Interviewer: What is the target?

Designer: It is subunit IIA of a PTS sugar transporter from Planctomycetota, possibly just one domain. The site spans helices, neighbouring loops and some strand surface.

Interviewer: The target sequence is: MILTQILHPNCVKVPVENSEKEAVITELIDLLDSNGLFSDRDVALDAVLTRERTRSTGIGAGIAIPHGKCNAVKELIMAIGIAREPIEFDSVDGKPVKILIFLVSPANQTGPHIQALAAISKLMLNEEFKQKLEQAVSADEVYKLLNEIDN

Our starting nanobody, numbered sequentially rather than by an antibody scheme, is: EVQVVESGGGLVQPGGSLRLSCAASGFPSSAYVLRMGWYRQAPGNQHERVAIITDDGRARYPDSVKGRFTISRDNAKNTGYLQMNSLKSEDTAVYYCATLLLSEEEDLALYWGQGTQVTVSS

Predicted structure:
Amino acid sequence: MILTQILHPNCVKVPVENSEKEAVITELIDLLDSNGLFSDRDVALDAVLTRERTRSTGIGAGIAIPHGKCNAVKELIMAIGIAREPIEFDSVDGKPVKILIFLVSPANQTGPHIQALAAISKLMLNEEFKQKLEQAVSADEVYKLLNEIDN
Amino acid sequence: EVQVVESGGGLVQPGGSLRLSCAASGFPSSAYVLRMGWYRQAPGNQHERVAIITDDGRARYPDSVKGRFTISRDNAKNTGYLQMNSLKSEDTAVYYCATLLLSEEEDLALYWGQGTQVTVSS
Repeated sequence: MILTQILHPNCVKVPVENSEKEAVITELIDLLDSNGLFSDRDVALDAVLTRERTRSTGIGAGIAIPHGKCNAVKELIMAIGIAREPIEFDSVDGKPVKILIFLVSPANQTGPHIQALAAISKLMLNEEFKQKLEQAVSADEVYKLLNEIDN
Repeated sequence: EVQVVESGGGLVQPGGSLRLSCAASGFPSSAYVLRMGWYRQAPGNQHERVAIITDDGRARYPDSVKGRFTISRDNAKNTGYLQMNSLKSEDTAVYYCATLLLSEEEDLALYWGQGTQVTVSS
């Protein structure tokens, strides 16, 4: 999986402005929408919020992967947010979140969605890479870090 | 329904050993266990991750247990194991198995067991 093929360079926010869970989800949905990636912003937001309310996507160690499937996108897309003020996410390990990796995909494209979730989950076990993401000071730095691991 | 069940906890003397098991069941046929992890929580503390293993067999440990704990998994049985050697009183905690499941519904879901008590005392 090549993550820089699904991450638009302008869909990285360092730092995110909000410190509350649903506000940050809304913030990153709006970032994607401002880049023209949704045909219907409210449909995409509802899909991600509904999925998150079912079971937190805070998978531990400061990582959350908010995600959803809906008919408001034509292809799998990604956004990344880095939090300076850690966000309470009801994560499995009880720790607040510093890195948000956002995925939205078309309702009928299961393969790429699953592959991205798996790749991100495995990548975040790399502690050196995770620390570099947490310490990134700009969106360009985040994009460079991802590009280095894709090669 | 997905179920995660830990077993193998108990009372043991310092320097002793225990082997914990984590059985995961109830998956749709398209689903698989991407990652298994062991976490522990002592009273008044946050959860500490003590081991993780991915579907390709790669394992990671924090310094507090490295060299003493070994995680393994049997993918055919969807079962994970934590071998704990050279146990110390500070290892006393409830140990939880966490299973990261990936399914055809694109649901990345973490299932948490009920926990098994490990007590290390003289």

How certain are the results?

Designer: Structures and outcomes alike are computed, not measured, and may be mistaken.

Interviewer: The first step combines the binder mutations Asp55Ala in CDR2 with Glu106Gln and Tyr111Leu in CDR3. What happens?

Designer: The variant ranks far lower, so the start stays. It gives up Asp55's salt bridge to target Lys122 and the Tyr111 ring against target Arg55, while Glu106 has no steady contact to lose. No reliable pose emerges, and no single mutation can be blamed.

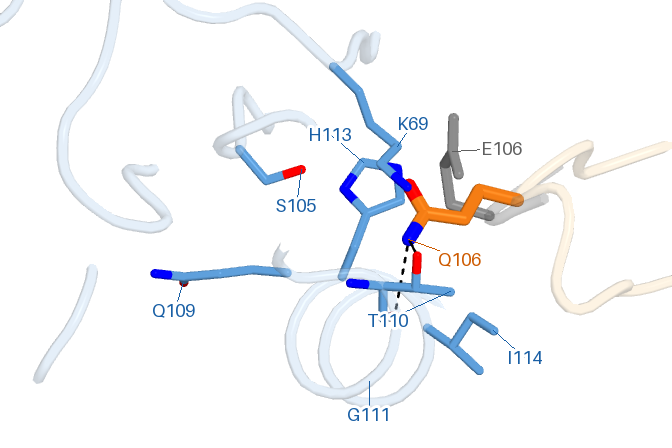
Glu106Gln is shown with the old side chain gray, the new one orange, and target residues including Lys69, Thr110 and Ile114 blue. These views use one predicted model apiece and draw its polar contacts as dashes; the text counts only contacts that most of the models share.

Interviewer: What about Leu110Pro in CDR3?

Designer: It ranks far higher and becomes the best design so far. Leucine rests against target Val92; proline keeps that contact and adds target Arg55, while binder Leu100 gains packing on target Ile59. Proline's ring restricts the backbone, which may shape CDR3 to fit these target loops.

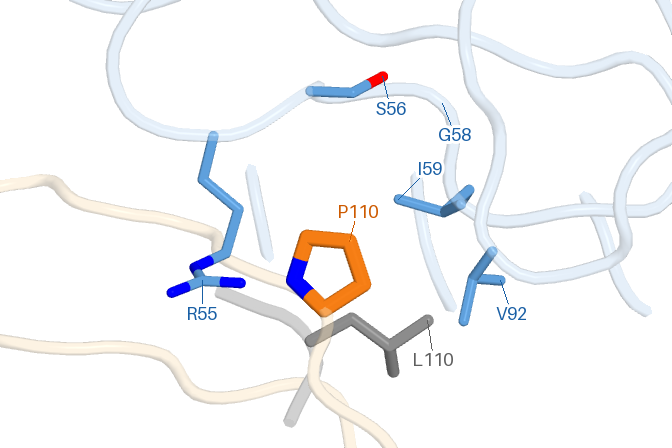
Leu110Pro is shown with target Arg55, Ile59 and Val92.

Interviewer: And Pro110Asp at the same position?

Designer: That ranks lower, so proline stays. Aspartate retains target Val92 but trades packing on target Arg55 for a backbone hydrogen bond. Elsewhere, a hydrogen bond to target His67 appears, and contacts with target Leu125 and Ile65 are lost. The new bonds apparently do not repay the lost packing.

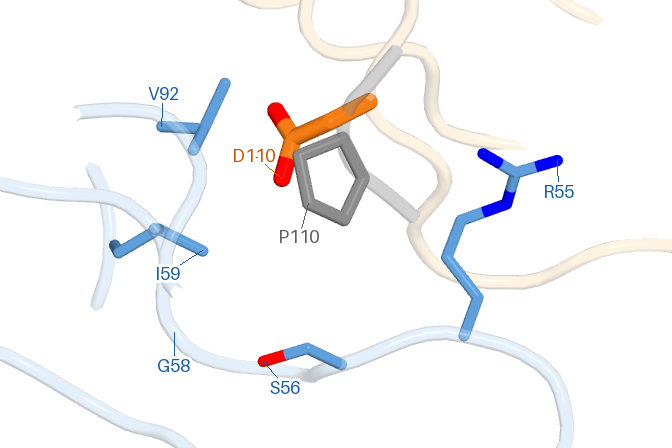
Pro110Asp appears beside target Arg55, Ile59 and Val92.

Interviewer: How does Leu102Val in CDR3 fare?

Designer: It ranks far lower and is dropped. Leucine spans Ile114, Leu117 and Ala118 on a target helix, whereas the shorter valine reaches only Ile114. Reduced hydrophobic coverage may be the cost in this version of the loop, despite a new backbone hydrogen bond from binder Glu104 to target Lys69.

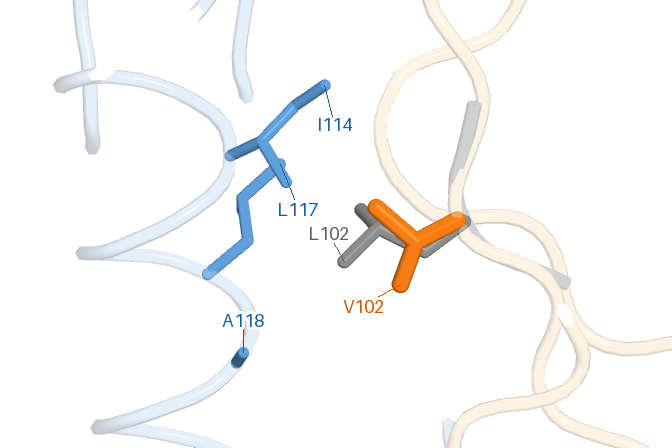
Leu102Val is drawn with target Ile114, Leu117 and Ala118.

Interviewer: Suppose Glu106Lys reverses a charge in CDR3?

Designer: The design ranks lower, and glutamate stays. In the best design so far, Glu106 makes a backbone hydrogen bond to target His67. Lysine loses it and only grazes target Arg51, though backbone bonds form elsewhere. Since the lost bond uses the backbone, the side chain may act through loop shape.

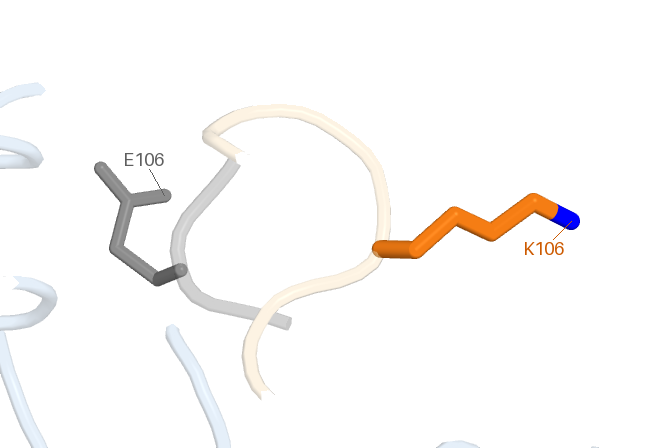
Glu106Lys is shown with the old binder laid onto the new pose.

Interviewer: What does Leu100Phe do, also in CDR3?

Designer: It ranks far lower, so leucine remains. Phenylalanine keeps target Ile59 and adds target Val92, with further gains elsewhere. However, binder Leu108 loses target Ile65, and binder Trp112 loses target Asp93. The bulky ring may displace its neighbours; extra contacts need not mean a better fit.

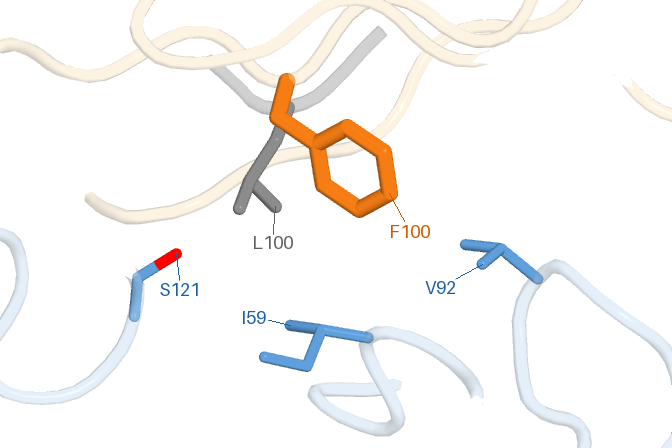
Leu100Phe appears with target Ile59, Val92 and Ser121.

Interviewer: How about Thr54Asp in CDR2 with Glu106Val and Asp107Pro in CDR3?

Designer: Together they rank far lower and are discarded. Beforehand, Thr54 lies against target Lys122, Glu106 bonds to target His67, and Asp107 brushes that histidine. The variant has no dependable pose, so contacts cannot say which mutation matters.

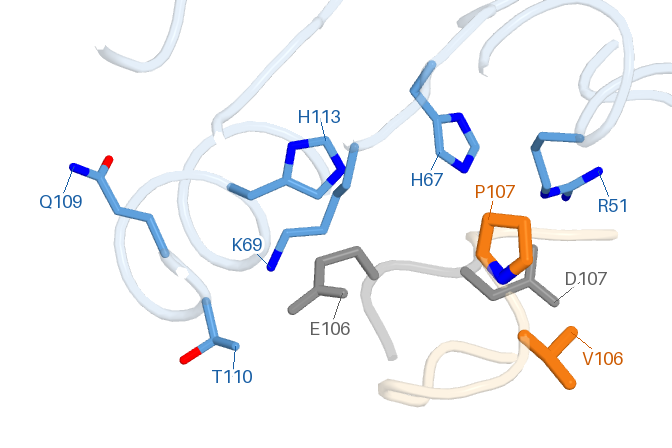
Asp107Pro and Glu106Val are laid onto the earlier design's pose, with target Arg51, His67 and Lys69.

Interviewer: And Pro110Ala?

Designer: Alanine ranks lower, leaving proline in place. It holds target Val92 but loses target Arg55, although binder Asp107 gains a hydrogen bond to target His67. Small size alone seems not to reproduce what the proline ring offers.

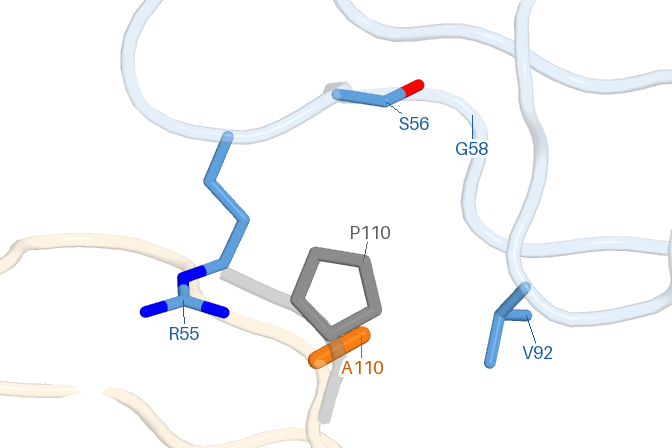
Pro110Ala is shown with target Arg55, Ser56, Gly58 and Val92.

Interviewer: What comes of Glu106His?

Designer: This step ranks lower too and is not kept. Like lysine, histidine loses the backbone bond to target His67 and just skims target Arg51, while binder Glu104 bonds to target Lys69. The shared pattern suggests that glutamate helps position this stretch.

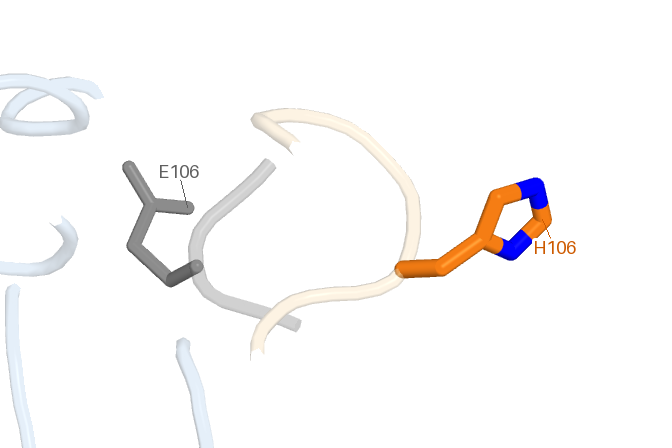
Glu106His is drawn with the old binder superimposed on the new pose.

Interviewer: What about Ser103Leu in CDR3?

Designer: It ranks far lower, so serine stays. Serine has no stable target contact, and the leucine variant cannot be placed with confidence. The contacts do not explain this result.

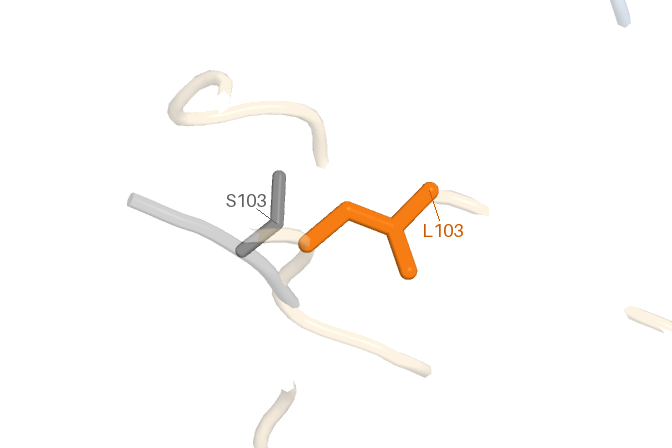
Ser103Leu is shown in close-up.

Interviewer: And Leu102Ile, Glu104Pro and Asp107Gly together in CDR3?

Designer: The combination ranks far higher, and all three carry forward. Ile102 covers the same helical patch as leucine. Glu104 only brushes target Thr110 and Ile114, whereas Pro104 makes a backbone hydrogen bond to target Lys69. Gly107 keeps a faint contact with target His67 and also grazes Ile114 and Leu117. Rigid proline and flexible glycine may help the loop settle, but no mutation can take individual credit.

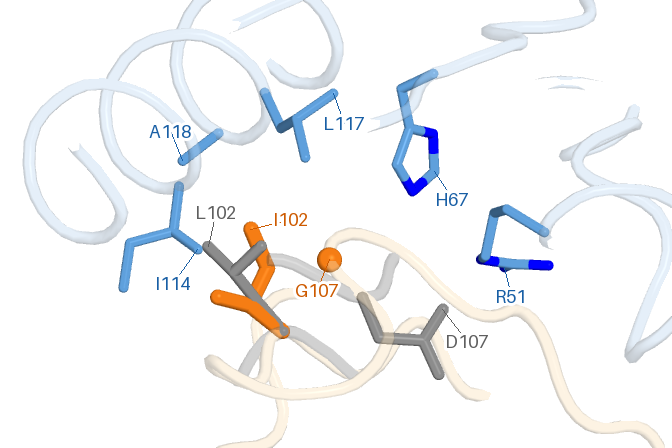
Leu102Ile and Asp107Gly appear with target His67, Ile114, Leu117 and Ala118.

Interviewer: What happens with Arg35Ile in CDR1, plus Thr54Gly and Pro110Asn?

Designer: They rank about level, so the best design so far stands. Ile35 loses arginine's hydrogen bond to the backbone of target Ile59, keeps target Leu125 and adds Ser121. Gly54 gives up a slight touch on Leu125. Asn110 still meets target Ile59 and Val92, but swaps packing on target Arg55 and Ser56 for hydrogen bonds to Arg55 and Gly58. Gains and losses may cancel.

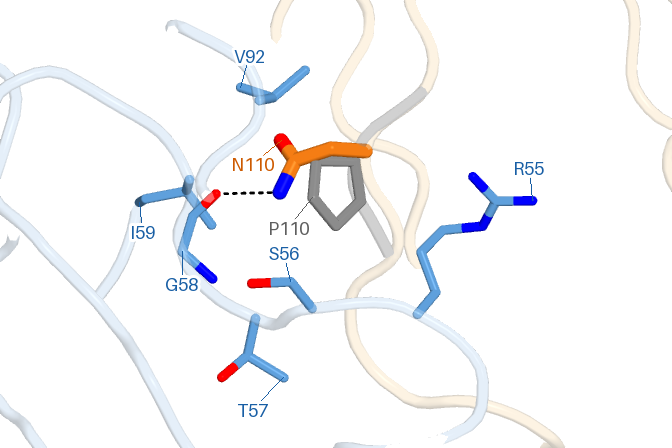
Pro110Asn is drawn with target Arg55, Gly58, Ile59 and Val92.

Interviewer: Where does Ser103Arg rank?

Designer: About the same, and it is not adopted. Both side chains merely skim target Ile114. Binder Thr54 gains target Lys122, while binder Ile102 loses target Leu117 and Ala118. A long, charged residue is tolerated in this loop, so size alone seems unlikely to explain the leucine result.

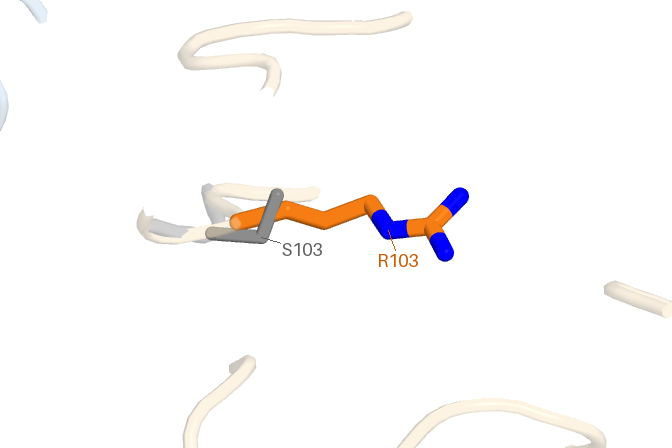
Ser103Arg is seen in close-up.

Interviewer: And Ile102Val?

Designer: The ranking is essentially unchanged, and isoleucine stays. Valine again keeps only Ile114 of the target patch, now without the earlier penalty. Binder Pro104 gains target Thr110, though binder Trp112 loses target Asp93. The altered loop may depend less on position 102.

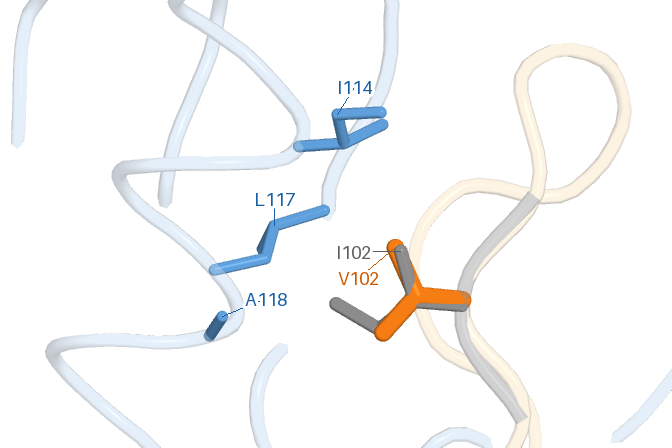
Ile102Val appears with target Ile114, Leu117 and Ala118.

Interviewer: What does Arg35Ile do alone?

Designer: It ranks higher and is kept. Isoleucine gives up the hydrogen bond to target Ile59 and nestles against target Ser121 and Leu125. Binder Thr54 gains packing on target Lys122, as does binder Leu108 on target His67. A compact hydrophobic residue probably suits this helix face better, and Thr54Gly, Pro110Asn or both likely mask that benefit in the combined step.

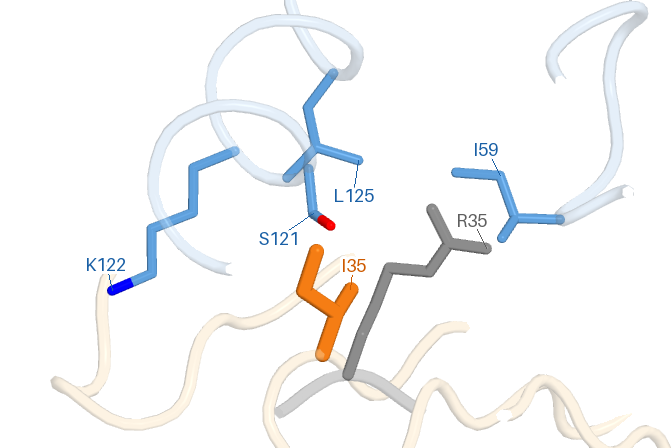
Arg35Ile is shown with target Ile59, Ser121, Lys122 and Leu125.

Interviewer: Which design is best overall?

Designer: The one carrying Arg35Ile, Leu102Ile, Glu104Pro, Asp107Gly and Leu110Pro. It ranks far higher than the start, with a confidently predicted interface. Its sequence is: EVQVVESGGGLVQPGGSLRLSCAASGFPSSAYVLIMGWYRQAPGNQHERVAIITDDGRARYPDSVKGRFTISRDNAKNTGYLQMNSLKSEDTAVYYCATLLISPEEGLAPYWGQGTQVTVSS

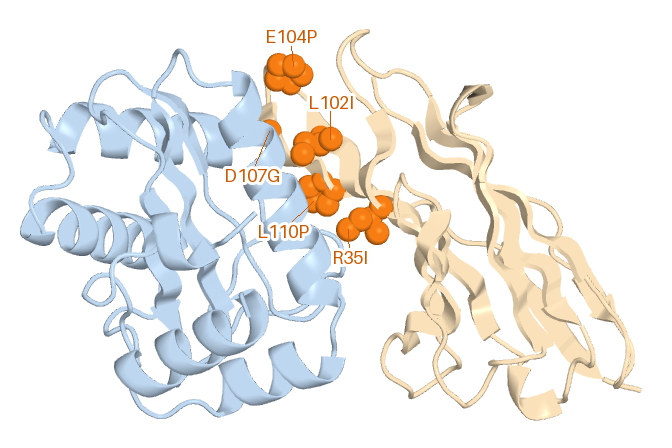
The final complex shows the target in pale blue, the binder in pale orange, and side chains differing from the start as orange spheres.

Interviewer: So what does this target want from a binder?

Designer: The predictions favor moderately sized hydrophobic side chains: binder Ile35 on target Ser121 and Leu125, Leu100 on target Ile59, Ile102 on the target's Ile114 helix, and Pro110 against target Arg55 and Val92. They also favor a CDR3 containing Gly107, with Pro104, Glu106 and Leu108 offering backbone hydrogen bonds to target Lys69, His67 and Arg51.

Binder Tyr111 and Trp112 add aromatic packing on target loops, while binder Asp55 and Arg49 form salt bridges with target Lys122 and Glu127, though none is tested alone. The predictions disfavor phenylalanine at binder position 100, leucine at 103, lysine or histidine at 106, and leucine, alanine or aspartate at 110. Whether they tolerate valine at 102 depends on the surrounding loop.